# Side-chain changes in a minibinder against a cytochrome c domain protein

The target is a cytochrome c domain-containing protein from Pseudomonadota, and the sequence shown may be just one domain of it. Its site consists of a largely hydrophobic helical stretch and the loops nearby.

Target sequence: MRNLIRMLNLLAVAALAIPTTAQSGNPARGEYMLAAAGCIACHTVPEGGAFLAGGRKLKTDFGTFFTPNITPDLETGIGNWSEEDFVRALKEGKAPDGSRYYPTFPYTSYTRMTRRDMLDLKAYLDEVPAVNNPVPKHDLHFPFGIRASMVGWQMMFFDDAPFEPDPDRSKTWNRGAYLVNGPGHCGECHTPRNILGAIDSDRPLSGNTSGPGGAPVPNITRGPGGIRDWNEDDIVSALEIGLLPDGDFVGGAMTDVIEQSTGKLTVDDLQAIAKYLSSLPPLDSAR

Starting binder, 93 residues: MREEFVRELEELFRRKGLNERFIPAGVRFYERVQANGGKLTLEMIAELINDLVAEALKDNVGEDGRRALKAFVAFVEENADKFGFDLESYFRR

Predicted complex (target, then binder):
Amino acid sequence: MRNLIRMLNLLAVAALAIPTTAQSGNPARGEYMLAAAGCIACHTVPEGGAFLAGGRKLKTDFGTFFTPNITPDLETGIGNWSEEDFVRALKEGKAPDGSRYYPTFPYTSYTRMTRRDMLDLKAYLDEVPAVNNPVPKHDLHFPFGIRASMVGWQMMFFDDAPFEPDPDRSKTWNRGAYLVNGPGHCGECHTPRNILGAIDSDRPLSGNTSGPGGAPVPNITRGPGGIRDWNEDDIVSALEIGLLPDGDFVGGAMTDVIEQSTGKLTVDDLQAIAKYLSSLPPLDSAR
Amino acid sequence: MREEFVRELEELFRRKGLNERFIPAGVRFYERVQANGGKLTLEMIAELINDLVAEALKDNVGEDGRRALKAFVAFVEENADKFGFDLESYFRR
């Protein structure tokens, strides 16, 4: 009896002493990445929706989409997703069942995120409260051929190359380039799209006369109709608090981006974004 | 008008060194749009993509398909009025 109790205590101590295979990511860094990637605005229904529980209605060219529940709920969220499932969704636009996401999920930009940042984000998401919130299926505007066409669309338009720092540019510039083209996904809205729904890689960040919901999205290059006369501090003020150089405030959908994403970034990261944007070749505005 | 579209598309492909195997997919897309009064639908876009993917897979020429598609889309957008593509209606969707 005494020796059995000692064995049980040793087993309990050994079990407690076994280092957990650590989660691969850092949840504190993941919280910052949640803001940088803009997850809150799309995955939280305004006015009473539970945090990240999904169900936000998005009207798009493909039909009406409902954003998924990204809480760790096992039934209705992503609680059953492995780290590799999560990375594959962001990097490849591929759901755990092998289906391809429509580009309304901006995997076309998230694919440039580092694996570390993706895993940090996953680690944070694992810690948010689980919410049982079933989300409606997307409205099926397309025939089944259009869904098979998502595989074809990815083959033709999806460039999944990772972000590569430019060795001829500063660390600050490369941080800005990363944030703008990766988690920040600025080009998903600020770049014109062709008739096939792909961004025009020859005209990055030059605006879009028919952005999401049909609203025009401004040119953020230094070209005509863009931010030609903005200095870097003007860019930081616009992204941090929505203040424009003329004293007016940003409106429309960009207000949500500022409140839920760019306004939560560090001043150093906002300065990095401003440095990158100021360096872009001037392009004429779409129109 | 179809004959002029085909001629100009063939000239584009020759001028840019594009793989001519993808021209028939572009011509079918034009014909579908013209049969619909110049109005584009997402179904027609999906059919164009499927035609190009099917052609690219025959000989594993996906990169040639990407270059052809990029050039074709630019051609349609630049010549929309000339060939009766109603892009305004489409982009307002």

The target's helix presents G152, W153, M155, M156 and F157. One loop supplies H141 and F142, and another supplies N194, I195, L196, S201 and D202. The binder faces the site mainly with helices 3, 4 and 5.

Every structure and effect here is predicted, and none is measured. Each variant is made from the running best, initially the starting binder, and compared with it.

## I45D

What happens when aspartate replaces isoleucine in binder helix 3? I45D comes out behind in the prediction and is dropped. I45 rests against the target's I195 and L196, whereas the variant cannot be placed reliably on the target. A charge is probably costly beside these two hydrophobic side chains.

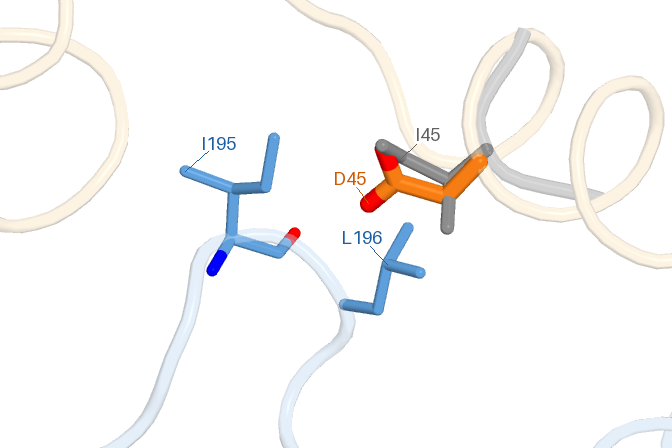
I45D beside target I195 and L196, with the old side chain gray, the new one orange and target residues blue. Each close-up shows one of several predicted models, with close polar atoms joined by dashes; the description keeps to bonds found in a majority of the models.

## A56G

Does a single methyl group in helix 3 matter? A56G is predicted to be harmful, so alanine stays. A56 only grazes target M156, yet with glycine the model finds no convincing arrangement of the complex. Glycine's flexibility may destabilize the helix, which could matter more than that marginal contact.

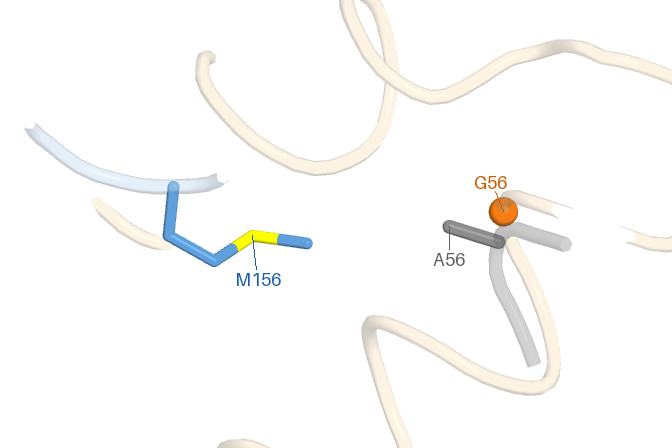
A56G shown with target M156.

## I45L

How does leucine compare with its isomer at binder position 45? I45L is expected to enhance affinity and becomes the running best. Leucine keeps the contacts with target I195 and L196. Elsewhere, binder I49 now reaches target L196, while binder F91 loses touch with target N194. Leucine's different branching may fit this hydrophobic patch more comfortably, and it generally suits helices well.

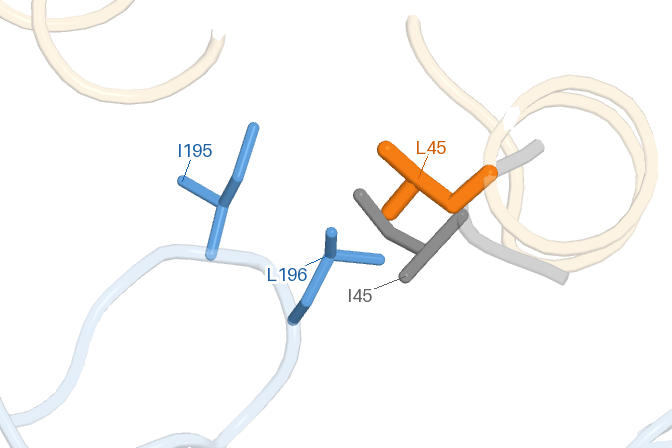
I45L shown with target I195 and L196.

## E43T and L69Y

What follows from threonine in helix 3 together with tyrosine in helix 4? With E43T and L69Y, the design is far less likely to bind, by the model, and neither is kept. In the running best, E43 touches target F142, and L69 nestles among target M156, F157 and L196. The variant has no dependable placement. A bulky, polar-tipped tyrosine could crowd that cluster, but the effects of the two changes cannot be separated.

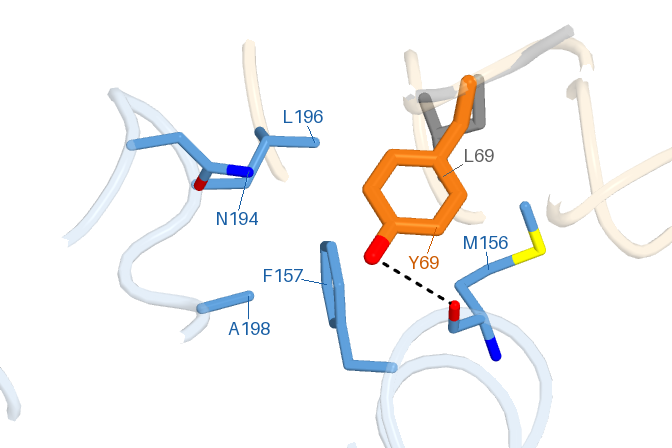
L69Y shown with target M156, F157, N194, L196 and A198.

## L42M

What does a more flexible side chain do at position 42 in helix 3? L42M is predicted to be harmless but offers no gain, and the running best stands. Leucine contacts target F62, H141 and F144, while methionine contacts F62 and F142. One set of nonpolar contacts seems to substitute for another.

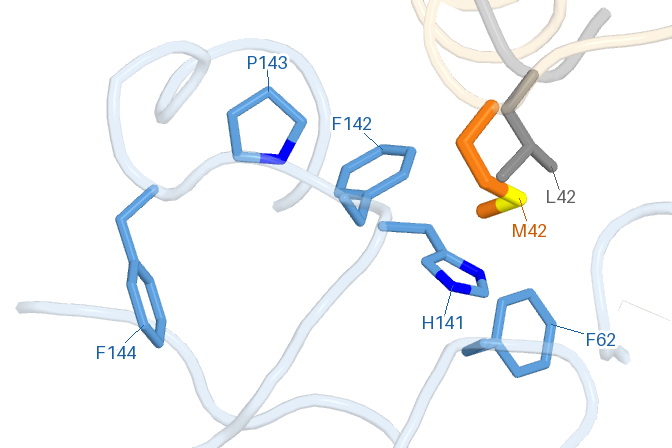
L42M shown with target F62, H141, F142, P143 and F144.

## L42D

And what does a short, charged side chain do there? L42D comes out ahead in the prediction and is carried forward. Aspartate gives up leucine's contacts, lies against target F142 and hydrogen-bonds to its backbone. Binder L57 also gains contact with target M155, although binder L45 and Y90 lose their hold on target I195, including Y90's hydrogen bond. The loop's accessible backbone plausibly rewards a polar partner, but the wider shifts may contribute too.

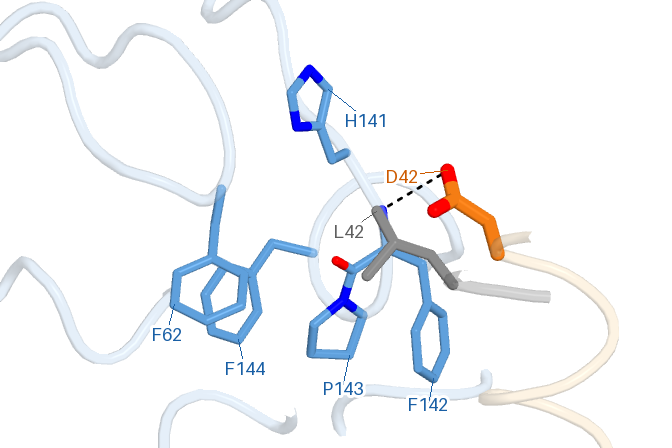
L42D shown with target F62, H141, F142, P143 and F144.

## V53Y and V76I

How does the binder fare with larger residues in place of valines in helices 3 and 4? Together, V53Y and V76I are expected to reduce affinity greatly, and both are discarded. V53 fits against target G152, M155 and M156. Tyrosine trades M156 for target V151, and binder L57 parts from M155. Position 76 only skims target I195 with either residue. The ring may be too large for the close approach to the target helix, though no variant tests it alone.

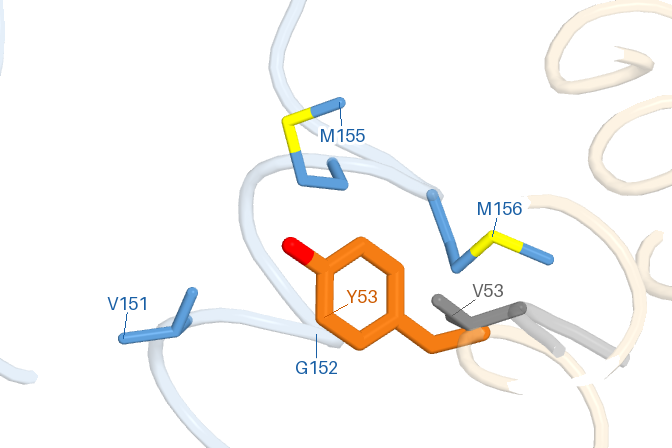
V53Y shown with target V151, G152, M155 and M156.

## D42E

Does the length of the acid at binder position 42 matter? D42E comes out about level in the prediction, so aspartate remains. Glutamate preserves both the contact with target F142 and the hydrogen bond to its backbone, and it also touches target H141. The shared bond may explain why the two acids perform alike.

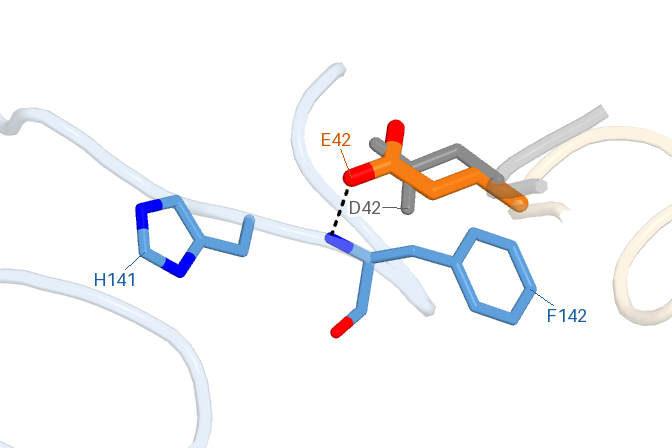
D42E shown with target H141 and F142.

## L69E

What is the effect of glutamate at position 69 in helix 4? L69E is predicted to be very harmful and is not kept. Leucine sits among target M156, F157 and L196, and with glutamate the model cannot settle on a bound arrangement. Burying a carboxylate in this oily cluster would strip away its water without supplying a compensating partner, a likely cause of the loss.

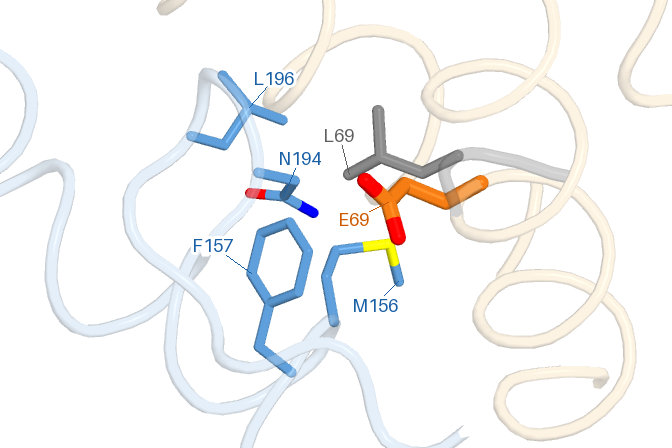
L69E shown with target M156, F157, N194 and L196.

## E77T

How does threonine compare with glutamate farther along helix 4? E77T falls far behind in the prediction, and glutamate stays. E77 lies along target N194 and I195 and hydrogen-bonds to the I195 backbone. Threonine merely brushes I195, and a new contact between binder L52 and target M156 does not make up the difference. The shorter side chain apparently cannot reach the backbone.

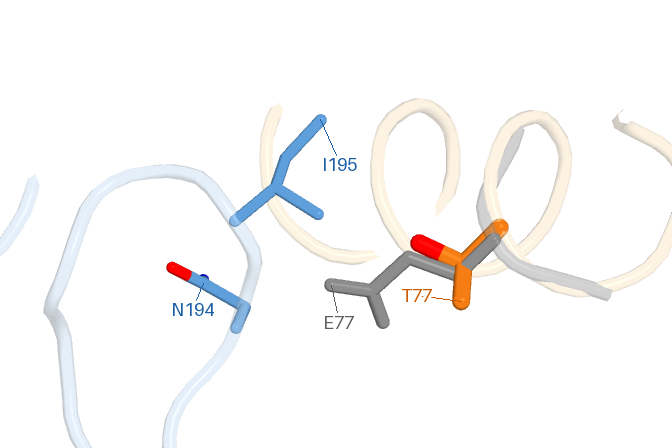
E77T shown with target N194 and I195.

## I49V

What comes of trimming one carbon from position 49 in helix 3? I49V is expected to leave affinity about the same and is not adopted. Isoleucine meets target F142, G152 and L196, while valine keeps only the first two. Binder F91 gains a contact with target D61, which might offset the loss.

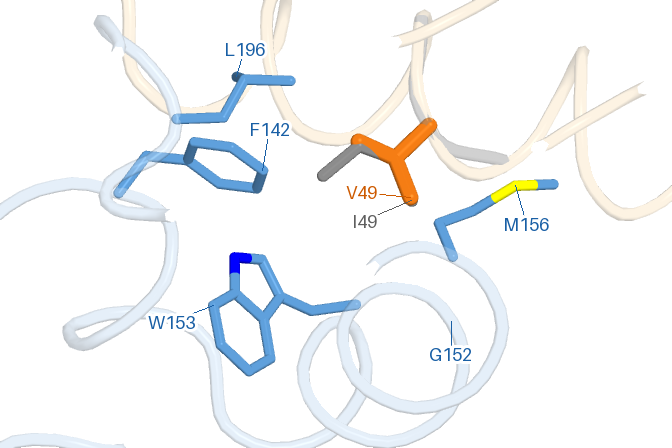
I49V shown with target F142, G152, W153, M156 and L196.

## G62L and Y90L

What happens when helices 4 and 5 each receive a leucine? G62L and Y90L are predicted to be helpful as a pair, and both enter the running best. G62 has no consistent contact with the target, whereas L62 reaches target M155. Y90, which at this stage hydrogen-bonds to the backbone of target F142, gives way to a leucine resting on target I195. Both add hydrophobic contact, and replacing glycine may steady helix 4, but neither change can be credited alone.

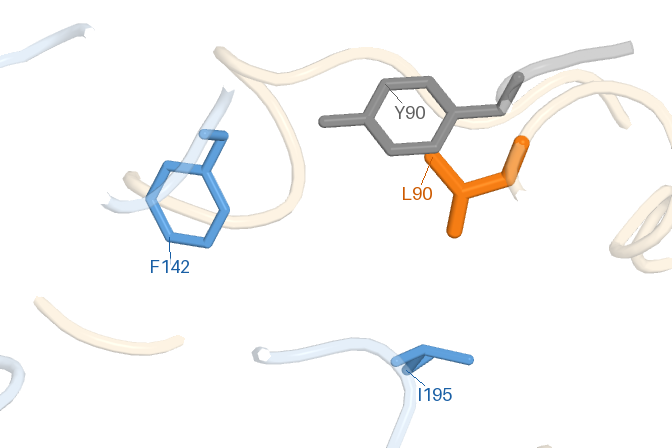
Y90L shown with target F142 and I195.

## L52M and R93K

What do conservative changes in helix 3 and at the binder's tail bring? With L52M and R93K, the design is about as likely to bind, by the model, and the running best is unchanged. Either residue at position 52 scarcely reaches target M156. Lysine rests on target H141, where arginine only skirts D61, H141 and F142. Both positions appear peripheral, although opposing effects could cancel.

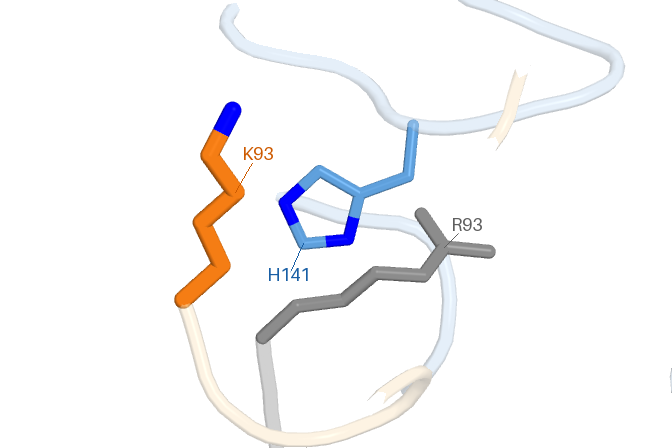
R93K shown with target H141, with the old binder laid onto the new pose.

## I49M

How does an unbranched side chain fare at binder position 49? I49M is predicted to be neutral, so isoleucine is retained. In the running best, I49 touches target F142, G152, W153 and L196. Methionine keeps the first three and exchanges L196 for S149. Taken with valine, this suggests that the position accepts several hydrophobic shapes.

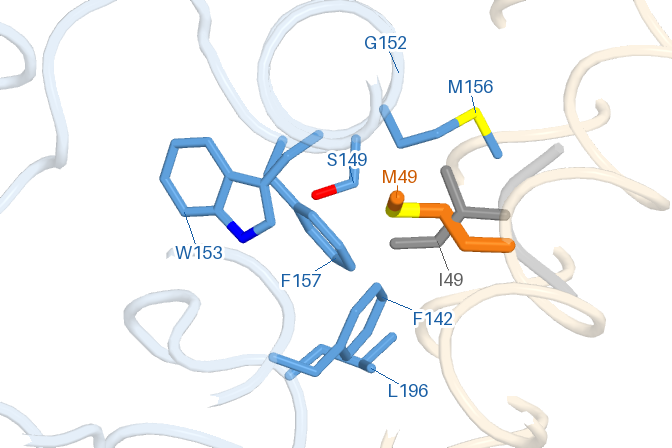
I49M shown with target F142, S149, G152, W153, M156, F157 and L196.

## The overall best design

The overall best carries L42D, I45L, G62L and Y90L. It comes out far ahead of the start in the prediction, and its interface is modelled with confidence.

Final sequence: MREEFVRELEELFRRKGLNERFIPAGVRFYERVQANGGKLTDEMLAELINDLVAEALKDNVLEDGRRALKAFVAFVEENADKFGFDLESLFRR

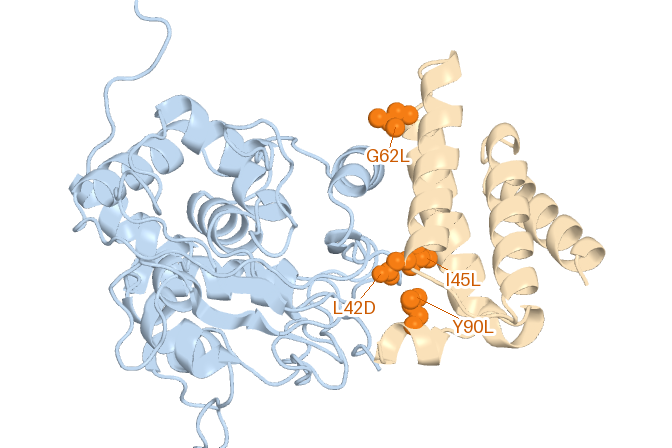
The whole final complex, with the target pale blue, the binder pale orange and side chains that differ from the start as orange spheres.

## What this target wants from a binder

The predictions favor a hydrophobic core of moderately sized side chains. Binder L69 sits among target M156, F157 and L196, binder V53 lies close to the target helix, and binder V73 covers the target's N194 to L196. Leucine is preferred to isoleucine at binder position 45, while position 49 accepts isoleucine, valine or methionine. Leucines at binder positions 62 and 90, tested only together, extend the coverage of target M155 and I195.

Around that core, the predictions favor acids that reach the backbone of target loops: aspartate or glutamate at binder position 42 for F142, and glutamate at 77 for I195. Binder R66 bonds to the backbone of target M155, and binder K70 pairs with target S201 and D202, though no variant tests either.

The changes to avoid, by the model, are acids at binder positions 45 and 69, glycine at 56 and shortening E77 to threonine. Tyrosine at 53 or 69 is also suspect, with the caution that each appears only alongside a second change.